# A nanobody against signal peptidase I: review of the interface

This site on signal peptidase I from Chloroflexota posed a mixed chemical problem. Phenylalanines and isoleucines lay among lysines, asparagines and acidic side chains, so a binder had to cover greasy surface while leaving polar groups either solvated or paired.

Target sequence: MLKNLFNQKINIIEKSMEPSLLNGSSIIMRKIIFFYKPKRFDIVHFKNNKKNLIKRVVGLSNETIQVRKGILIINGKRISENYISRNHIFDFPEIVIGKGELFVMGDSRKISIDSRKFGPVKTKNILSFYRF

Starting nanobody (VHH): QVQLQESGGGLVQAGGSLRLSCAVSGSTLSNLNMGWYRQAPGKQREFVASILSDGETYYRDSVKGRFTISRDNAKNTVYLQMNSLKPEDTAVYYCNAEYSSDSIRPGPEYYWGQGTQVTVSS

Backbone model:
């Protein structure tokens, strides 16, 4: 696979995606050339207020999202989150994610500044992604 | 512990302006991330704008350029200046707060006001 045409290496210089992505590590992400069709749990790279951020897609367009008693609830259904560290101590009120928007969170839930603080992000602003 | 009181809602014609206020007690604004959400009848609550404890602001795309969130630390109050209002801005607007640091979080994770009605007629 030609790395520079469709992929980019991103160096991780922060802790919001720990333990999934450690500070000081790197990840190969797929560049968005035309348009991005999101899947839940994608790891995405985007700019917000001129800062480069890497977060996980937790909520998709037109969904409701809530965290209640440490459990992620999407459209009223409990969603398992096996990628976060064990303390899920911050509840989040139920809100709707708009059309063409994504709700993104860092895996280090305690320290991450993400959509819980800056709201959903636009799908068109995603620059690259990593999908299992 | 933290208590929030919204005010400034009302009825306004399309193109008009309103300024919402959220008076905060029980903590200073320097310890809080503040935000506005709205809920139209029969709809779910959606994010509108936020101002973090460090002063950084964020906006829902559909209100960007029309709405401005700000704060006055001396009055311990957060404002939402809403200009160029449209009928689709009609909703109950809720102020919310959270502590900006876990080390000073003694109570609930999020605090909400009771809301103020904004109605924009066409």
């Amino acid at each position: 696979m030609l790395k520079n045409l469709f992929n980019q290496k991103i160096n991780i210089i922060e802790k919001s995606m720990e333990p999934s992505l450690l500070n000081g590590s790197s990840i190969i992400m797929r560049k968005i050339i035309f348009f991005y069709k999101p899947k839940r749990f994608d790891i995405v790279h985007f700019k917000n207020n001129k800062k480069n951020l890497i977060k996980r897609v937790v909520g998709l367009s037109n969904e409701t999202i809530q965290v209640r008693k440490g459990i992620l609830i999407i459209n009223g259904k409990r969603i398992s989150e096996n990628y976060i560290s064990r303390n899920h101590i911050f509840d989040f009120p139920e809100i709707v994610i708009g059309k063409g928007e994504l709700f993104v969170m860092g895996d280090s839930r305690k320290i991450s500044i993400d959509s819980r603080k800056f709201g959903p992000v636009k799908t068109k602003n995603i620059l690259s992604f990593y999908r299992f | 512990q933290v208590q929030l009181q919204e005010s400034g809602g009302g009825l306004v014609q399309a193109g008009g302006s309103l300024r919402l206020s959220c008076a905060v007690s029980g903590s200073t604004l320097s310890n809080l991330n503040m935000g506005w959400y709205r809920q139209a009848p029969g709809k779910q609550r959606e994010f509108v704008a936020s101002i973090l404890s460090d002063g950084e602001t964020y906006y829902r795309d559909s209100v960007k350029g029309r709405f401005t969130i700000s704060r006055d630390n001396a009055k311990n109050t957060v404002y939402l200046q809403m200009n160029s209002l449209k009928p689709e801005d009609t909703a109950v607007y809720y102020c919310n707060a959270e502590y900006s640091s876990d080390s000073i979080r003694p109570g609930p994770e999020y605090y909400w006001g009771q809301g103020t009605q904004v109605t924009v007629s066409s």

All structures and effects on binding described here were computed, not measured. Residues are numbered sequentially along each chain, without an antibody numbering scheme. Each variant was made from the best design up to that point, called the reference, and compared with it.

In the starting model, the binder's framework lay against target I95, V96 and F118. CDR2 met target N49, K51, K117 and F118, while CDR3 reached the target's F90 to P93 stretch, K110 and K117.

## CDR1 and CDR3 around target K117 and F90

The first variant combined N33H in CDR1 with P108G in CDR3, and predicted binding was stronger. The asparagine had only grazed target K117, whereas the histidine ring rested against it. G108 came lightly against target F90 and D91, although binder E109 lost its packing on F90 and its hydrogen bond to the D91 backbone. Better cover of the lysine or a freer loop could explain the gain. Both mutations were carried forward.

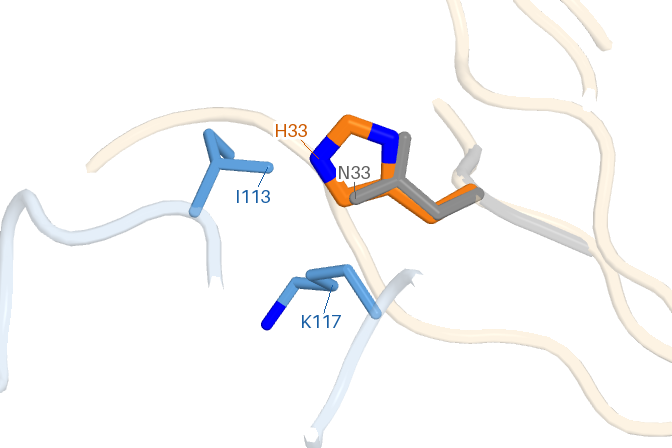
N33H beside target I113 and K117, with the old side chain in gray, the new one in orange and target residues in blue. Throughout, dashed lines are the polar contacts of just the one model drawn; only those that persist from model to model count as bonds in the text.

G107P, in CDR3, strengthened predicted binding and joined the reference. The glycine had made no lasting contact, while the proline brushed target I89 and F90, and binder D102 now also packed on F90. Proline restricts the backbone, so it may have helped by shaping the loop as much as by touching the target.

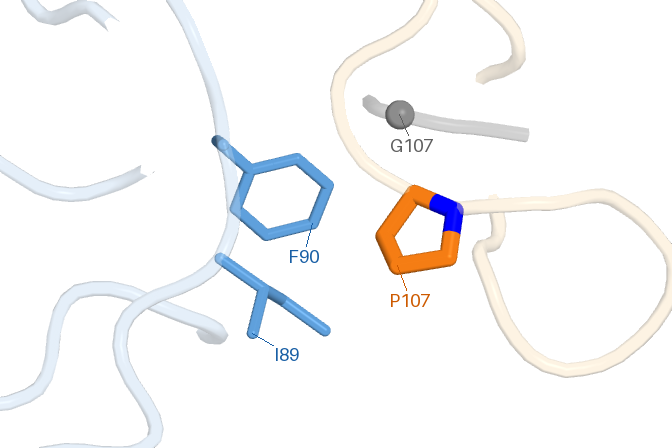
G107P near target I89 and F90, with the old binder laid onto the new pose.

## CDR2 against target N49 and F118

L52N and Y58E in CDR2, together with E98D in CDR3, made predicted binding far weaker. In the reference, L52 had skimmed target I113 and K117, Y58 had lain against target N48, N49 and F118, and E98 had formed a salt bridge with K117. The variant could not be placed reliably on the target, and the loss could not be assigned to one mutation.

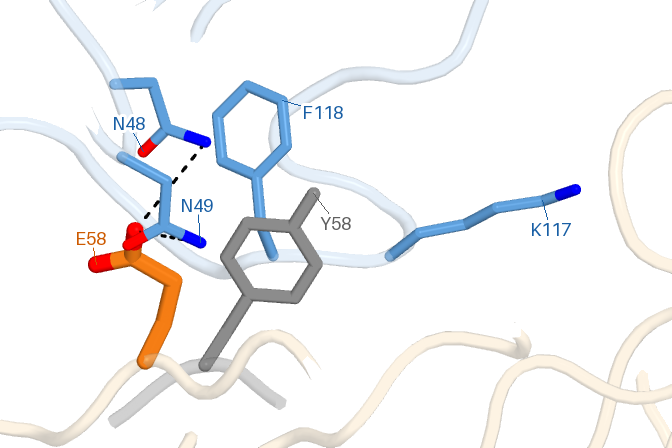
Y58E with target N48, N49, K117 and F118.

Y58E alone was also expected to hurt greatly, and again gave no dependable pose. This mutation was therefore sufficient for a large loss, which left the effects of L52N and E98D unknown. A carboxylate was probably a poor substitute for a broad ring against target F118, since it offers little nonpolar surface and is costly to remove from water.

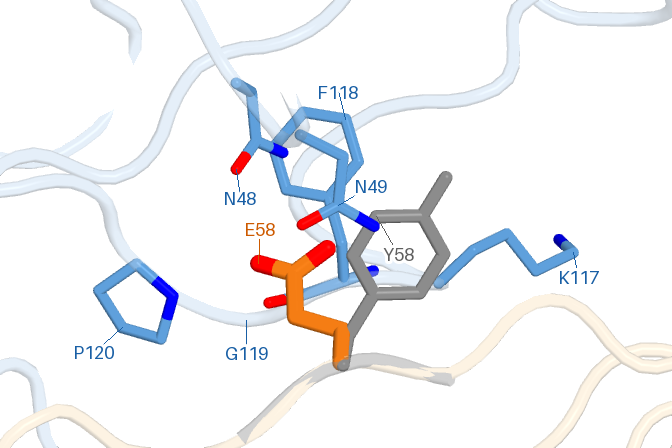
Y58E laid onto the reference pose, among target N48, N49, K117, F118, G119 and P120.

Pairing T57S with Y58Q left predicted binding far weaker, with no trustworthy placement of the binder. T57 had bonded to target N49 through its backbone, which serine could in principle also do. Suspicion thus fell on position 58, where even an uncharged polar side chain seemed unable to replace the ring, though T57S was not tested separately.

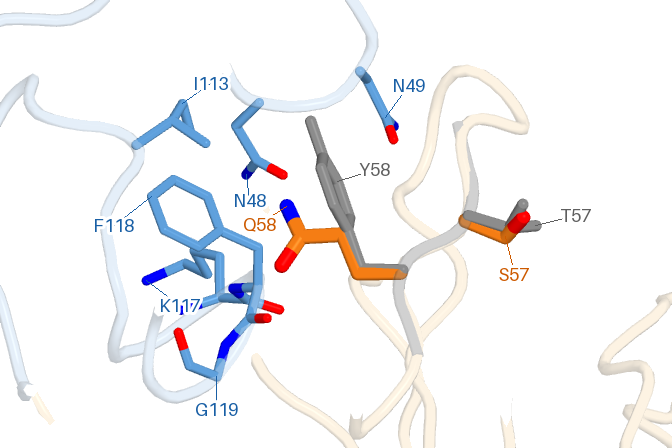
T57S and Y58Q laid onto the reference pose, with target N48, N49, I113, K117, F118 and G119.

## The loops facing target K51, F90 and K110

With E56A in CDR2 and P107V in CDR3, predicted binding was weaker. Alanine gave up the glutamate's hydrogen bond to target N49 and salt bridge with target K51. Valine packed more fully on target F90 than proline had, but binder D102 lost both its F90 contact and its salt bridge with target K110. Either the missing polar contacts or a changed loop shape could have been responsible.

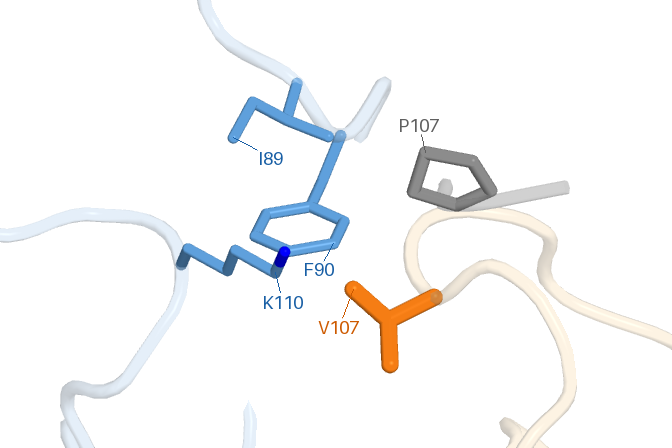
P107V beside target I89, F90 and K110.

D102S, in CDR3, left predicted binding about the same and was not adopted. The aspartate had leaned on target F90 and paired with target K110, and serine kept neither contact. These interactions apparently added little, as is common when water competes for an exposed ion pair.

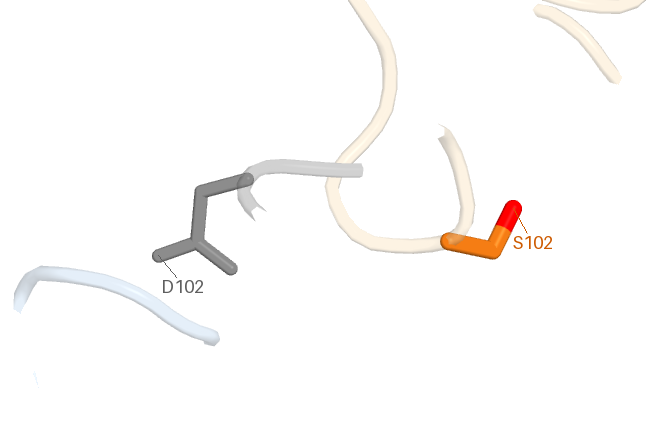
D102S with the old binder laid onto the new pose and no target residue near enough to draw.

The combination of Y58F, D102G and P107G was expected to hurt. Phenylalanine stayed against target N49 and F118 but no longer packed on N48. The glycines made only glancing contact with target K110 and D91, and binder Y110 came off D91, although binder L52 settled onto target K117. The retained pose suggested that a ring at 58 supplied much of what was needed there. The loss could have come from the missing hydroxyl or a looser CDR3.

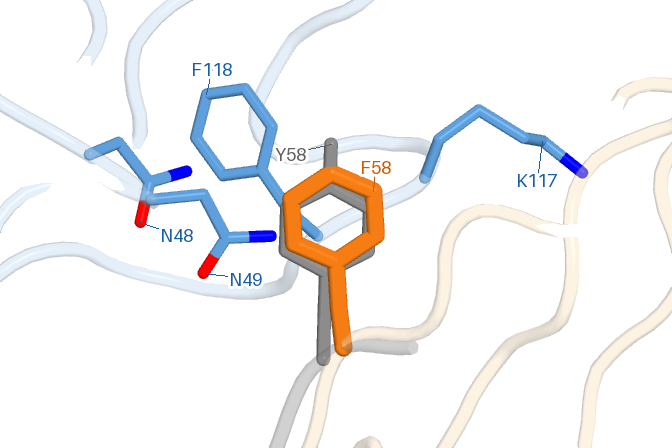
Y58F with target N48, N49, K117 and F118.

## The side chains surrounding target K117

L52W, in CDR2, weakened predicted binding severely. Leucine had only lightly touched target I113 and K117, yet with tryptophan no credible pose emerged. The indole was probably too large, so a light contact had not necessarily meant spare room.

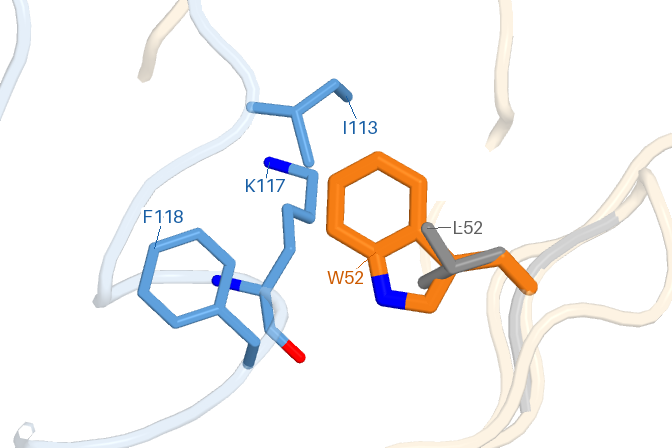
L52W laid onto the reference pose, beside target I113, K117 and F118.

Predicted binding was weaker with E98M in CDR3. Methionine lay along target K117 in place of the salt bridge, and binder E109 regained its packing on target F90. A nonpolar side chain can cover a lysine's carbons but offers little to its charged tip, which plausibly accounted for the loss.

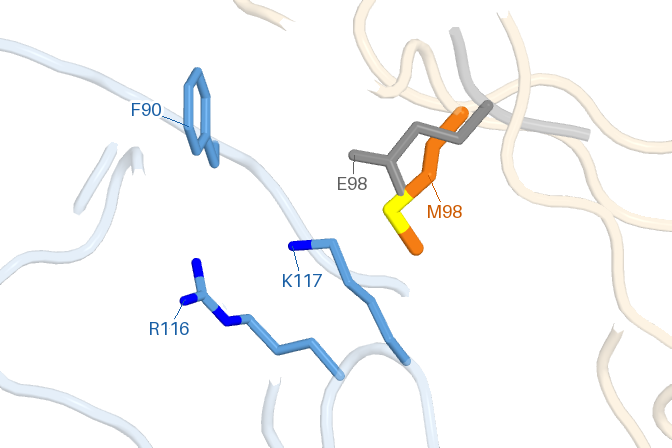
E98M with target F90, R116 and K117.

H33W in CDR1 and Y110I in CDR3 together weakened predicted binding. Tryptophan reached target I113 as well as K117, and binder Y37, F47 and L52 gained contacts nearby. Isoleucine, however, only skimmed target D91 and F92, where tyrosine had covered both and P93, and binder D102 lost its hold on target F90 and K110. The CDR3 losses may have outweighed the gains, but neither mutation was isolated.

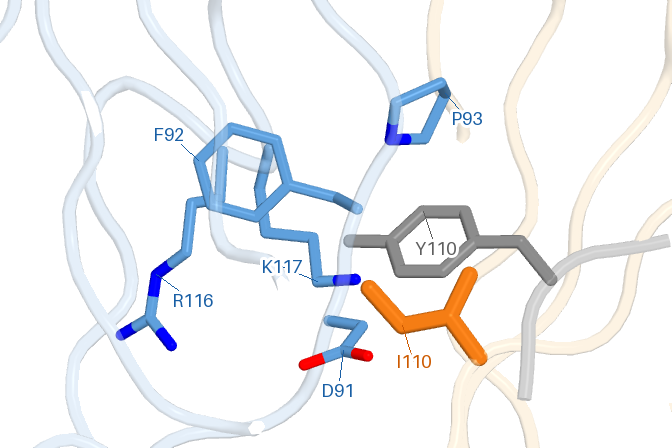
Y110I among target D91, F92, P93, R116 and K117.

E98S gave stronger predicted binding and became part of the reference. The salt bridge with target K117 was replaced by a hydrogen bond from serine, and binder Y110 gained its own hydrogen bond to that lysine. Taken with the methionine result, this suggested that a small polar partner suited the position, perhaps because it was easier to accommodate and desolvate than glutamate.

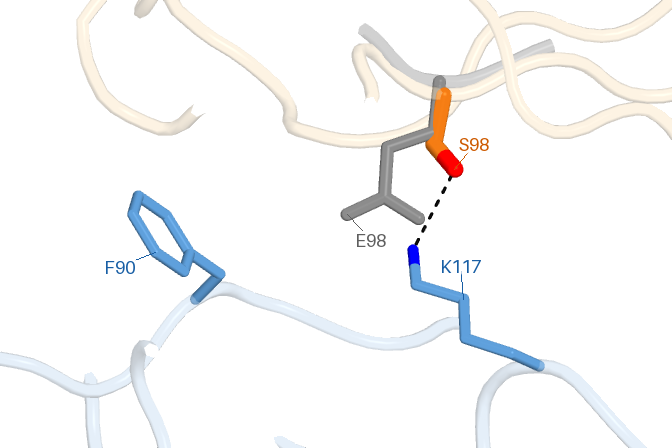
E98S beside target F90 and K117.

## CDR3 along target F90 to P93

S50A in CDR2, combined with E109D and Y110L in CDR3, was expected to hurt badly. Alanine could not keep the serine's hydrogen bond to the backbone of target K117, and the shorter D109 scarcely reached target F90. Leucine held on to target F92 but lost the packing on D91 and P93 and the bond to K117. The salt bridge between binder R60 and target E101 also disappeared. These losses were too entangled to single out a cause.

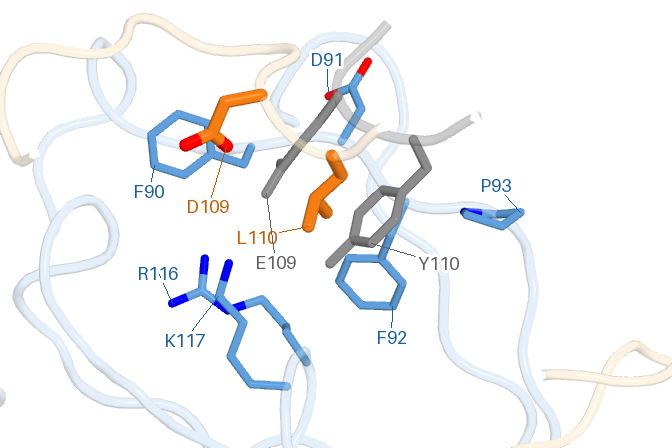
Y110L and E109D with target F90, D91, F92, P93, R116 and K117.

D102N with Y110H produced far weaker predicted binding. Asparagine stayed against target K110 without the salt bridge, while histidine only grazed target D91 and F92 and made no bond to K117. Since removing the charge at 102 had been tolerated earlier, Y110H was the likelier cause. Its smaller, more polar ring may have filled the space poorly.

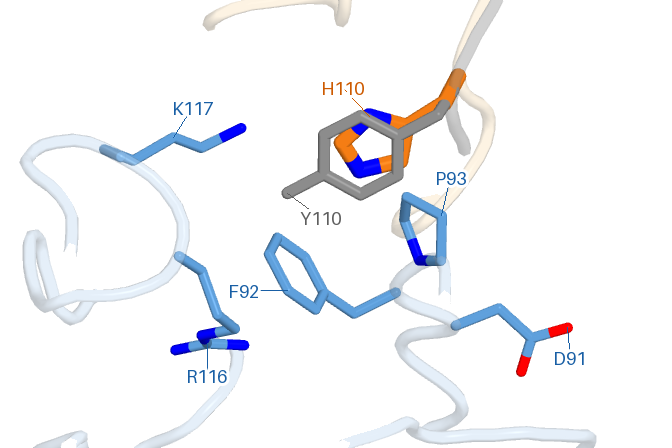
Y110H among target D91, F92, P93, R116 and K117.

## CDR2 and CDR3 near target N49, F92 and K117

L52F made predicted binding much weaker. Phenylalanine packed on target I113, K117 and F118, where leucine had packed only on K117. The backbone of binder Y99 gained a hydrogen bond to that lysine, but binder Y110 lost its own. The broader contact did not explain the result, although, as with tryptophan, extra bulk may have disturbed the fit around K117.

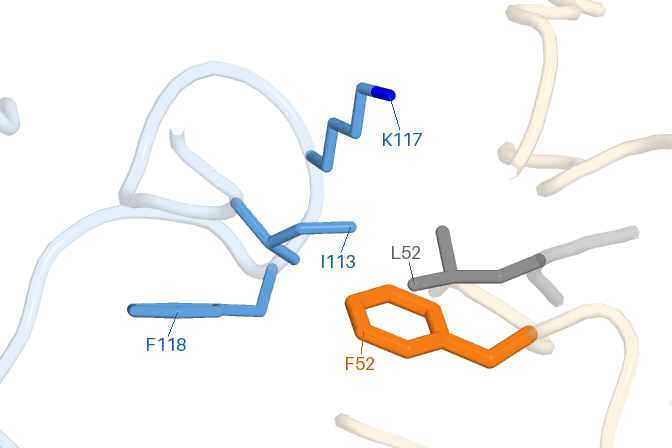
L52F beside target I113, K117 and F118.

E56S in CDR2, with I104G and R105G in CDR3, was expected to help, and all three were kept. Serine lost the glutamate's hydrogen bond to target N49, and positions 104 and 105 had no persistent target contact before or after. The contacts did not account for the gain. An effect on loop conformation was possible, but no single mutation could be credited.

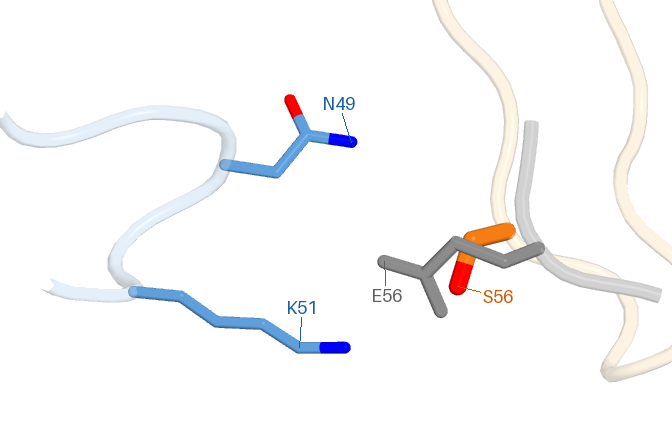
E56S with target N49 and K51.

Y110F left predicted binding essentially unchanged, so the reference kept its tyrosine. Phenylalanine gave up the packing on target D91 and the hydrogen bond to K117, and lay against target F92, R116 and K117. Binder P107 lost its packing on target F90. The hydroxyl thus appeared dispensable, while the variants carrying isoleucine, leucine or histidine, each with other mutations, hinted that the six-membered aromatic ring mattered.

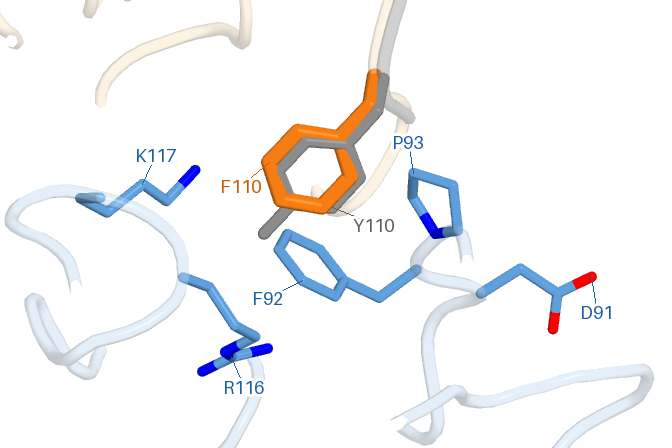
Y110F among target D91, F92, P93, R116 and K117.

## The whole interface

The best design carried N33H, E56S, E98S, I104G, R105G, G107P and P108G. Its predicted binding was far stronger than that of the starting nanobody, and its interface was modelled with confidence.

Final sequence: QVQLQESGGGLVQAGGSLRLSCAVSGSTLSNLHMGWYRQAPGKQREFVASILSDGSTYYRDSVKGRFTISRDNAKNTVYLQMNSLKPEDTAVYYCNASYSSDSGGPPGEYYWGQGTQVTVSS

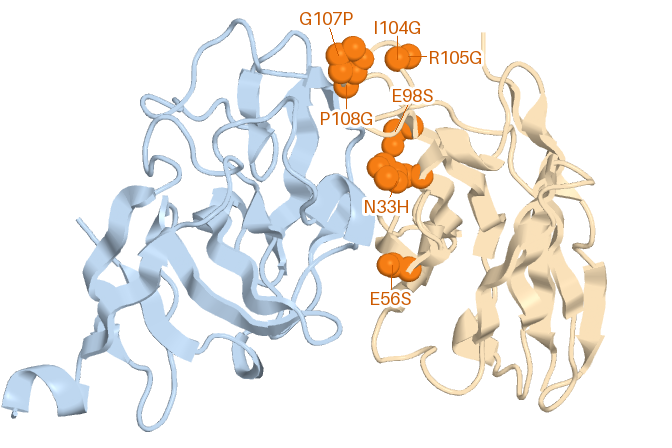
The final complex, with the target in pale blue, the binder in pale orange and the side chains that differ from the start as orange spheres.

The predictions favored a binder that surrounded target K117 without crowding it. That meant a small polar serine at 98 and leucine at 52, with S50 bonded to the lysine's backbone and H33 against the same residue, although those last two were never changed alone. They also favored aromatic rings at two binder positions: tyrosine at 58 against target N48, N49 and F118, and tyrosine or phenylalanine at 110 against target F92. Proline was preferred at 107, beside target F90.

The framework supplied much of the remaining contact. Binder Y37, Q44, R45 and W112 lay along target P93, I95 and V96, and binder F47 covered target F118 to P120. Binder R60 and D61 paired with target E101 and K122, respectively. None of these positions was mutated, so their preferences remained untested.

The predictions argued against glutamate and probably glutamine at 58, aromatic bulk at 52, methionine at 98, and probably aliphatic side chains or histidine at 110. Charges at 56 and 102 appeared dispensable, and neither salt bridges nor added contacts were, by themselves, a reliable guide to stronger predicted binding.